Client: The target is the DUF1653 domain-containing protein from Luteolibacter luteus: MADLRGAIRHYRVIRFTYEGRKYEAEPHELGRNPVTGTYEVRTWVRKGPDDDLPGWKTFHYWKMRALDVMPDRFLPRVAKPQTLEFAG

The starting nanobody, numbered sequentially along its chain, is: QVQLVETGGGLVQAGGSLRLSCVASGGTISNYNMGWFRQAPGKERDFVAGIDGEDGDTYYQDSVKGRFTISRDNAKNTVYLQMNSLKPEDTAVYYCKAGGGYYDSPGSSYSVWGRGTLVTVSS

A model of the two together, with the target as the first chain:
Amino acid sequence: MADLRGAIRHYRVIRFTYEGRKYEAEPHELGRNPVTGTYEVRTWVRKGPDDDLPGWKTFHYWKMRALDVMPDRFLPRVAKPQTLEFAG
Amino acid sequence: QVQLVETGGGLVQAGGSLRLSCVASGGTISNYNMGWFRQAPGKERDFVAGIDGEDGDTYYQDSVKGRFTISRDNAKNTVYLQMNSLKPEDTAVYYCKAGGGYYDSPGSSYSVWGRGTLVTVSS
Repeated sequence: MADLRGAIRHYRVIRFTYEGRKYEAEPHELGRNPVTGTYEVRTWVRKGPDDDLPGWKTFHYWKMRALDVMPDRFLPRVAKPQTLEFAG
Repeated sequence: QVQLVETGGGLVQAGGSLRLSCVASGGTISNYNMGWFRQAPGKERDFVAGIDGEDGDTYYQDSVKGRFTISRDNAKNTVYLQMNSLKPEDTAVYYCKAGGGYYDSPGSSYSVWGRGTLVTVSS
């Protein structure tokens, strides 16, 4: 959690594994879902196996593995609310 | 929940200057990456400048580097945007944003936006 919070705060790109698939993304927000009580990460995914990339995806924090905070920085983007969805 | 109020917008001639203010309440700005975004008519909202509340590092969109300066006053819980050498293409509604904060509460901890302040730059 601390590494992810730092990446969001300092605009660092992250790499991670999610459901066995590798992603590279710009993490923008970490929030707690008020219904489920679980943490979610809003990201702009630069690279991954999904057909609809690059684009916005929301990941369940508890499913993220092998999180690596890259030296690469990004300028923050503005997500349209209707385009946010969970990965997988 | 943090709340943000922008002031300082108005009409200015090209080449002029304006200073925008963003006063925060209900939260401490040093807990966030604070930023300014803008939305021109018919366009998407876009990043302008940001400041890390903890270490004070600043970030700028290329089109405003050297002309705009983001700063803060933690004692006043306020973030500023000094805009110099203004151009007509800087005309937009300017929004303050609090992002990257830590929230342990059951409510949403996504980014918070101000109401916006209009800046019009005439040629």

Consultant: Every structure and every effect on binding discussed here comes from computation, not from measurement.

Client: What does N31T+D57H+P106F do?

Consultant: It is predicted to impair binding severely. Originally, the backbone of N31 in CDR1 hydrogen bonds to target R9, while D57 in CDR2 and P106 in CDR3 only graze target R73 and R32, respectively. The variant has no reliable pose, so no single mutation can be blamed.

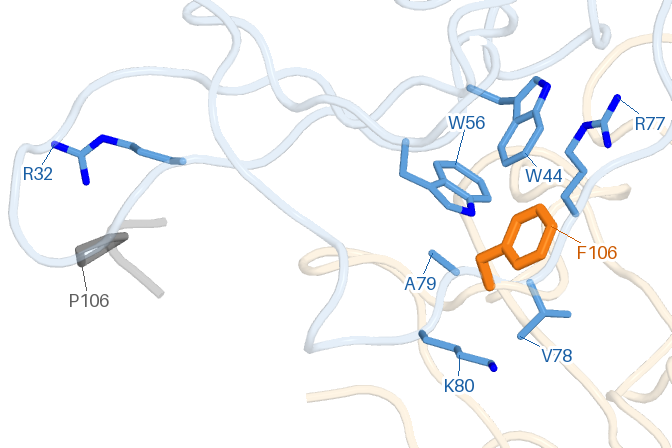
P106F overlaid on the earlier pose, with the old side chain gray, the new one orange and target residues, including R32, W44 and W56, blue. These views use one predicted model apiece and draw its polar contacts as dashes; the text follows the consensus of the predictions, so the two can differ.

Client: And P106F+S111H?

Consultant: This pair is predicted to bind much worse. S111 in CDR3 starts with hydrogen bonds to target E29 through both backbone and side chain. Two bulky rings might disturb the loop, but the model finds no convincing placement in which to check that.

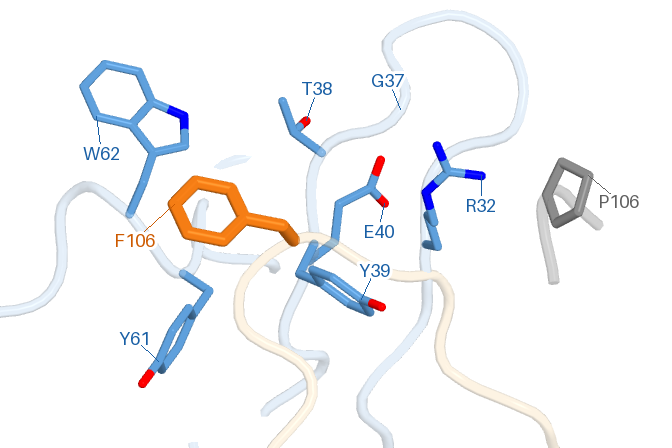
P106F overlaid on the earlier pose, with target R32, Y39 and W62 among the residues drawn.

Client: What about Y32F+D57H+S111H?

Consultant: That step is predicted to improve binding, and it becomes the best design so far. F32 in CDR1 only brushes target R9, as the tyrosine did. H57 now rests against target R73, and H111 keeps a hydrogen bond to target E29 but loses the backbone one.

The pose shifts: binder D52 and D55 gain salt bridges to R73, and binder Y59 bonds to the backbone of target H10, while binder Y110 leaves target E29 and R42. A better grip on the positively charged R73 is a plausible reason, though the three mutations share the credit.

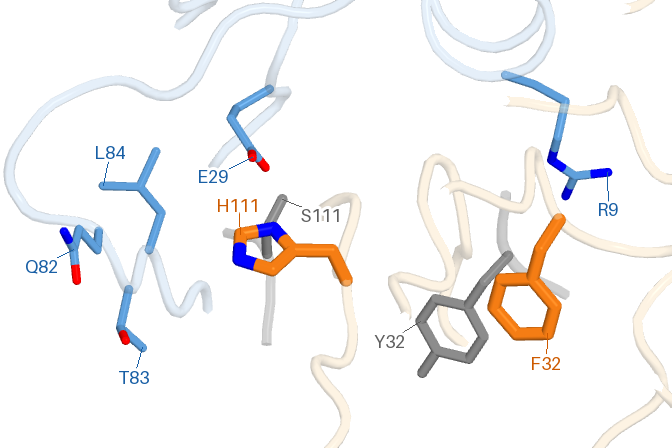
S111H and Y32F, with target R9, E29 and Q82 among the residues drawn.

Client: Suppose we add N31T alone.

Consultant: The nanobody is far less likely to bind, by the model, and has no dependable pose. N31 holds target R9 through its backbone, which threonine also has, so the contact does not explain the loss. Threonine's branching close to the backbone may distort CDR1.

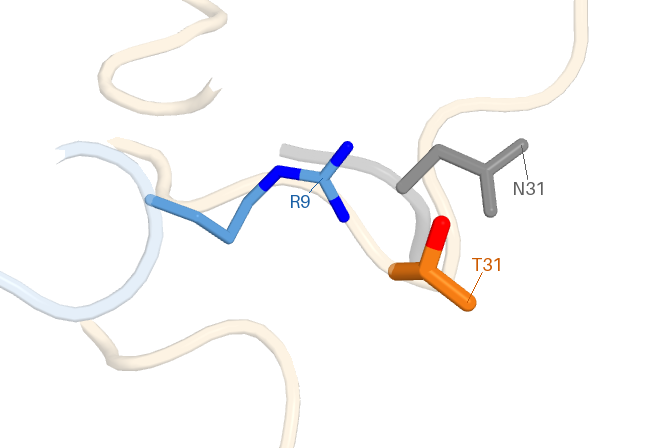
N31T overlaid on the earlier pose, beside target R9.

Client: How does S108K+S109N fare?

Consultant: Predicted binding is much worse. These CDR3 serines fasten the loop to a target strand, S108 bonding to the backbone of R32 and S109 to that of L30. Neither replacement keeps a stable contact. The pose shifts and binder Y102 loses its bond to target R5, although binder P106 and W113 pick up target P34 and V78. Longer side chains probably fit poorly so close to the strand.

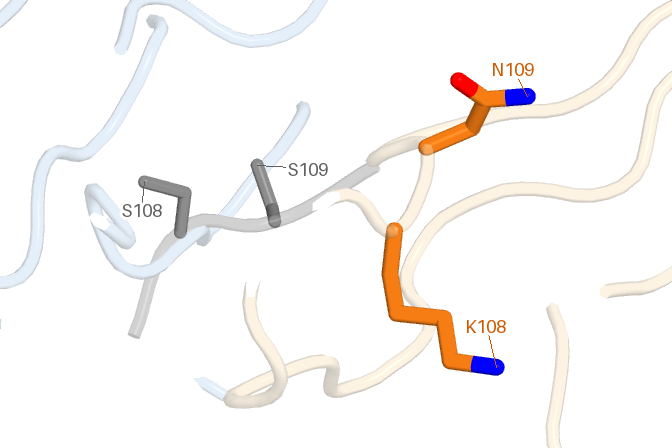
S108K and S109N, with the old binder overlaid on the new pose and no target residue near enough to draw.

Client: What happens with S30D?

Consultant: It is predicted to impair binding greatly. S30 in CDR1 has no lasting target contact in the best design so far, yet with aspartate the model cannot settle on a pose. The contacts offer no explanation.

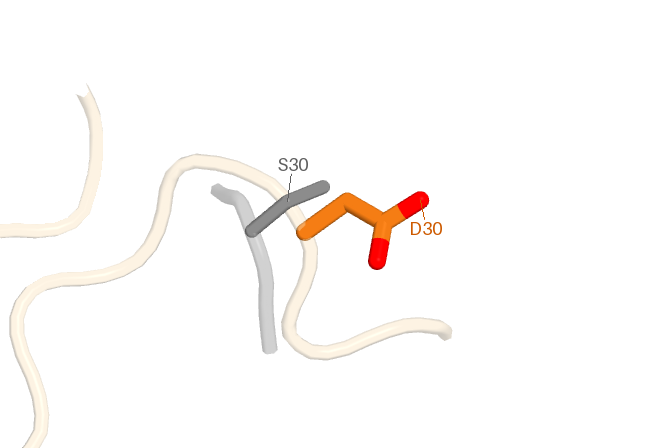
S30D overlaid on the earlier pose, with no target residue near enough to draw.

Client: And Y102Q+P106F, both in CDR3?

Consultant: This design is predicted to bind better, so both mutations are carried forward. Y102 lay against target R5 and bonded to its backbone, whereas Q102 has no persistent contact. Its neighbor Y103 takes over at R5 and also reaches target L30.

P106 had a backbone bond to target Y39. F106 bonds through its backbone to target R32 instead, and lays its ring along target R32, N33 and P34. Binder D52 also regains a salt bridge to target R9. The loop seems to rearrange so that both rings find surface to cover, which may be why F106 is accepted here after featuring in two unfavorable combinations.

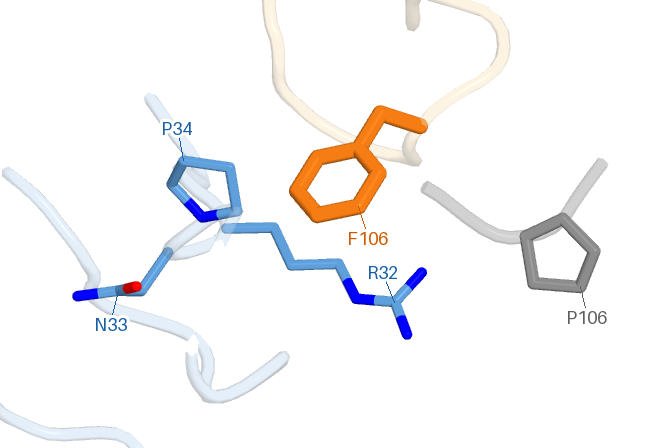
P106F, with the old binder overlaid on the new pose, beside target R32, N33 and P34.

Client: What does F32Q+Y103F+S108G give?

Consultant: It is less likely to bind, by the model. Q32 loses phenylalanine's faint touch on target R9. F103 keeps target R5 and L30 and adds I8, but G108 merely skims target L30 and G31, without serine's bond to the R32 backbone. Binder F106 gains a backbone bond to target Y39, while binder S30 and D52 let go of R9 and binder N33 leaves target Y11. The lost polar contacts may outweigh the extra packing, but the three effects cannot be separated.

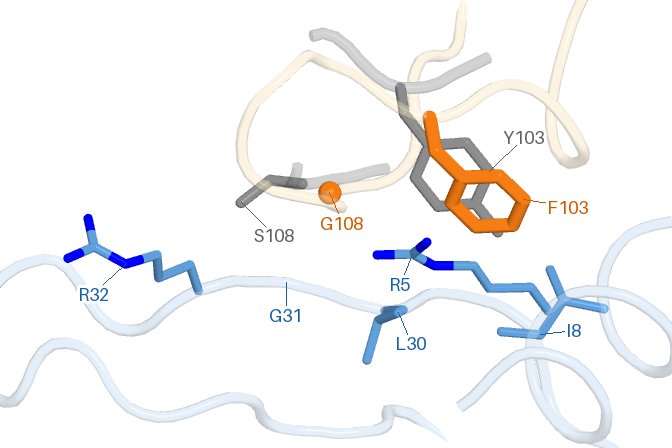
Y103F and S108G, with target R5, I8, L30, G31 and R32.

Client: What about Y103D by itself?

Consultant: That is predicted to impair binding sharply. Aspartate still touches target R5 but no longer reaches L30. Binder S30 and D52 lose their hold on target R9, and binder S108 loses its bond to target R32. An acid beside an arginine might look attractive, but this spot appears to need a ring that spans R5 and the hydrophobic L30.

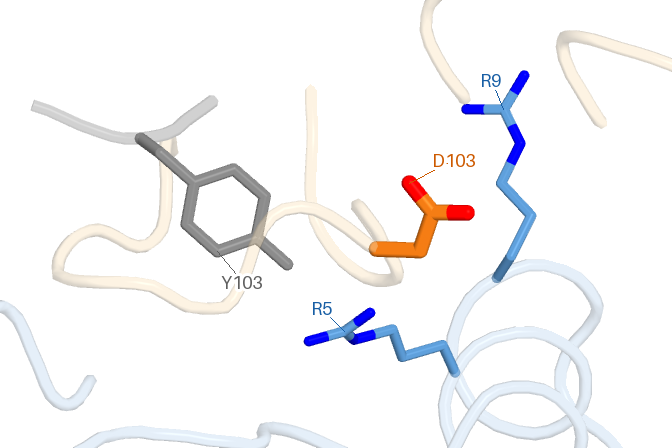
Y103D, with the old binder overlaid on the new pose, beside target R5 and R9.

Client: How about N33E+D52E?

Consultant: The pair is predicted to bind far worse, with no trustworthy pose. Binder N33 in CDR1 bonds to the backbone of target R9 and contacts Y11. D52 in CDR2 forms salt bridges with target R9 and R73 and a hydrogen bond with H10. Glutamate keeps the charge at 52, so the trouble may be extra length, or a second acid close by at 33.

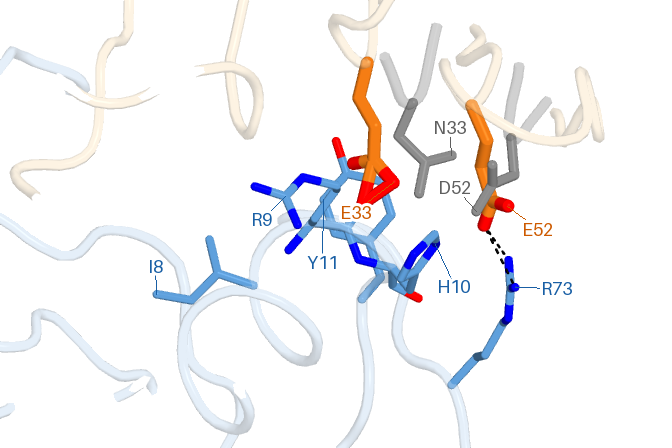
D52E and N33E, with target I8, R9, H10, Y11 and R73.

Client: What does S30D do in the best design so far?

Consultant: Here it is predicted to improve binding, and it is kept. The contacts do not show why: the backbone bond from S30 to target R9 disappears, D30 makes no consistent contact, and binder D52 loses its salt bridge to R9. The same mutation was strongly unfavorable before Y102Q+P106F, so its effect seems to depend on the rest of the nanobody.

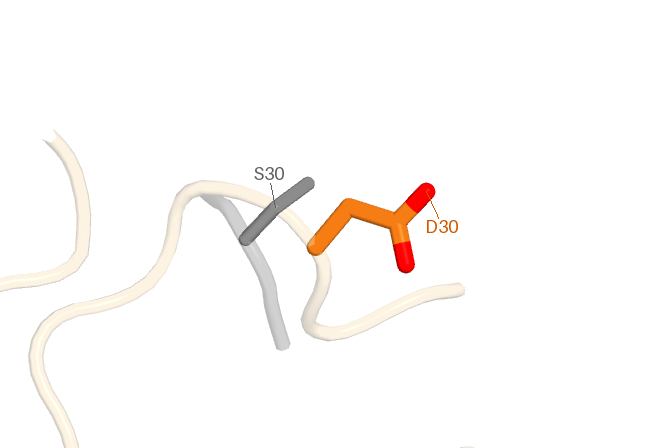
S30D, with the old binder overlaid on the new pose and no target residue near enough to draw.

Client: And going back to proline with F106P?

Consultant: Binding becomes much less likely, by the model, and no pose is secure. Proline removes the ring that covers target R32, N33 and P34. It also restricts the backbone and lacks an amide hydrogen, which could affect the bond to R32. This single mutation suggests that the present loop relies on F106.

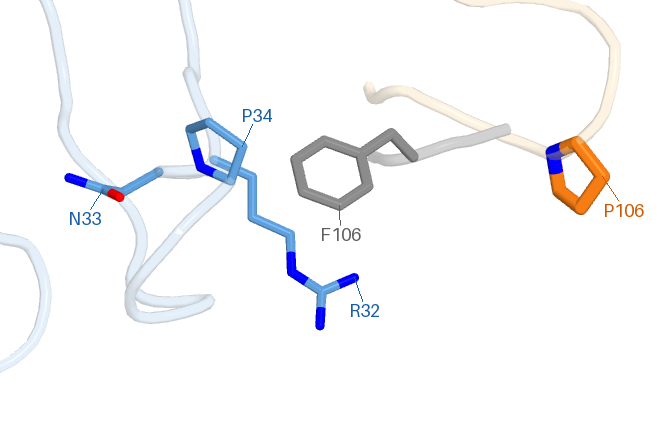
F106P overlaid on the earlier pose, beside target R32, N33 and P34.

Client: What comes of D52P+G100L+G101K?

Consultant: The step is predicted to impair binding heavily, leaving the placement uncertain. Proline cannot reproduce D52's hydrogen bond to target H10 or its salt bridge to R73. The two CDR3 glycines sit just within reach of target I8 and R9, where large side chains may not fit and lysine would face another positive charge. Any of these could contribute.

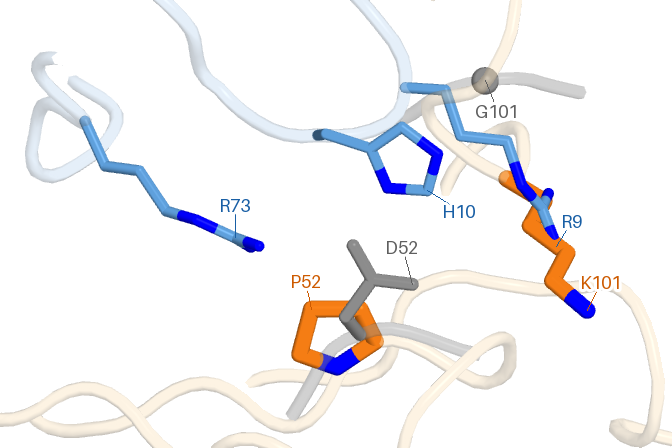
D52P and G101K overlaid on the earlier pose, with target R9, H10 and R73.

Client: What about N31F+F106Y+G107A?

Consultant: It is predicted to bind much worse. F31 preserves the backbone bond to target R9, but Y106 loses the hold on target R32, N33 and P34, and A107 loses glycine's light contact with target R5, L30 and Y39. Binder N33 gains a bond to target Y11, while binder S108, S109 and E44 lose contacts with target R32, E29 and K80, respectively. The damage centers on CDR3, perhaps because the added hydroxyl or methyl unseats the loop.

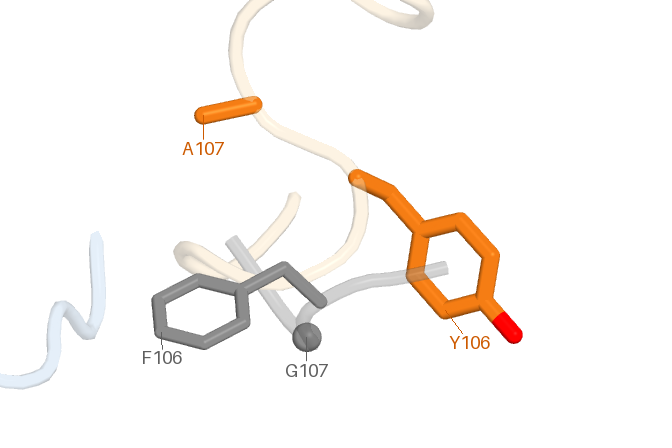
F106Y and G107A, with the old binder overlaid on the new pose and no target residue near enough to draw.

Client: And H57S+Y59N+G100S?

Consultant: The model makes this one far less likely to bind, and it docks differently. H57 leaned on target R73, while Y59 in CDR2 touched target Y11, R73 and L75 and bonded to R73 and the H10 backbone. Now S57 meets target W62, and N59 bonds to the backbone of target T36 and G37 and touches T38. S100 loses glycine's slight contact with target I8 and R9. Removing both rings around R73 probably costs the nanobody an anchor.

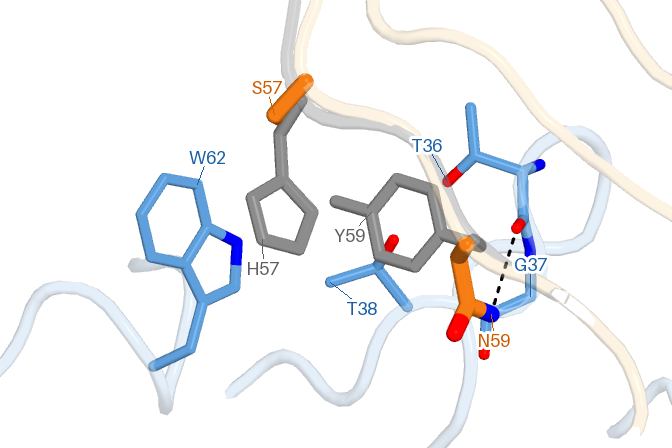
Y59N and H57S, with the old binder overlaid on the new pose, beside target T36, G37, T38 and W62.

Client: How does E54G+H57D+F106P turn out?

Consultant: It is predicted to impair binding drastically, and no clear pose emerges. Glycine removes the CDR2 side chain that forms a salt bridge with target R9 and a hydrogen bond with H10, and aspartate replaces the ring against target R73. F106P alone is already very damaging, so this says little about the other two.

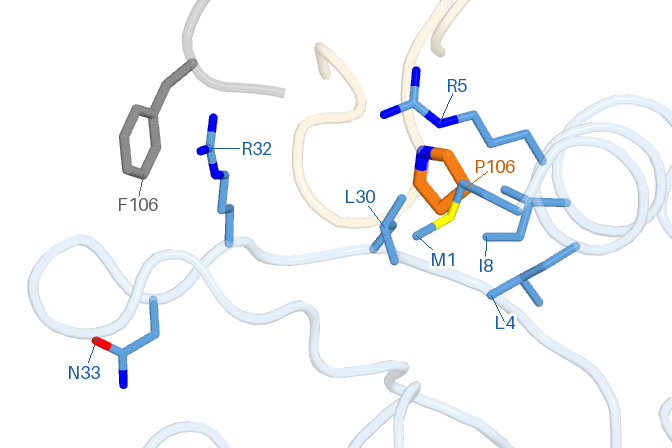
F106P overlaid on the earlier pose, with target R5, L30, R32 and N33 among the residues drawn.

Client: What if we restore tyrosine with Q102Y?

Consultant: That design is predicted to bind far worse. Q102 only grazes target R9, and Y102 does little more, brushing target I8 and R9. The loss appears along the loop, where binder F106 gives up its bond to target R32 and its contact with N33 and P34. Residue 102 thus seems to matter by letting F106 settle into place.

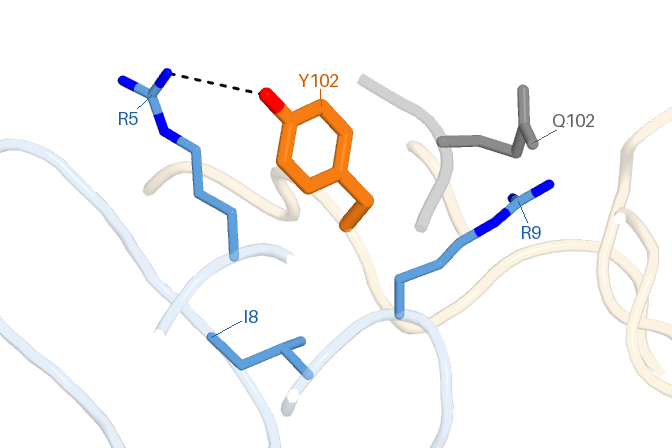
Q102Y, with the old binder overlaid on the new pose, beside target R5, I8 and R9.

Client: Which design is best overall?

Consultant: The one carrying S30D+Y32F+D57H+Y102Q+P106F+S111H, which is predicted to bind far better than the start, with a confidently modelled interface: QVQLVETGGGLVQAGGSLRLSCVASGGTIDNFNMGWFRQAPGKERDFVAGIDGEDGHTYYQDSVKGRFTISRDNAKNTVYLQMNSLKPEDTAVYYCKAGGGQYDSFGSSYHVWGRGTLVTVSS

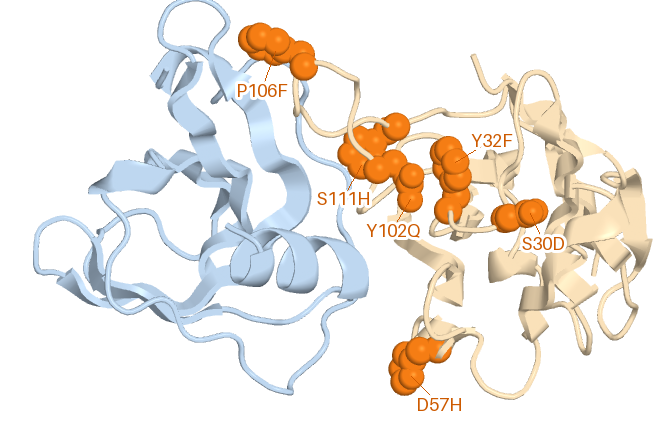
The final complex, with the target pale blue, the binder pale orange and side chains that differ from the start as orange spheres.

Client: So what does this target want from a binder?

Consultant: The predictions favor acids and rings around target R9, H10 and R73. Binder D52, E54 and D55 supply the salt bridges, H57 and Y59 lie against R73, and N31 and N33 hydrogen bond to R9.

In CDR3 they favor an aromatic residue at 103 across target R5 and L30, and phenylalanine at 106 over target R32 to P34, with glutamine rather than tyrosine at 102. Small polar serines at 108 and 109 bond to the target strand's backbone, and H111 bonds to target E29. In the framework, hydrophobic F37, F47 and W113 cover target L75, P76 and V78, and E44 pairs with target K80, though none of these four is varied.

The predictions argue against threonine at 31, aspartate at 103 and a return to proline at 106. Less certainly, since the mutations come in groups, they disfavor enlarging the CDR3 glycines and serines at 100, 101 and 107 to 109, altering 33 and 52, or shrinking the rings at 57 and 59. They support D30 only once Q102 and F106 are present, so a mutation is best judged in the design that will carry it.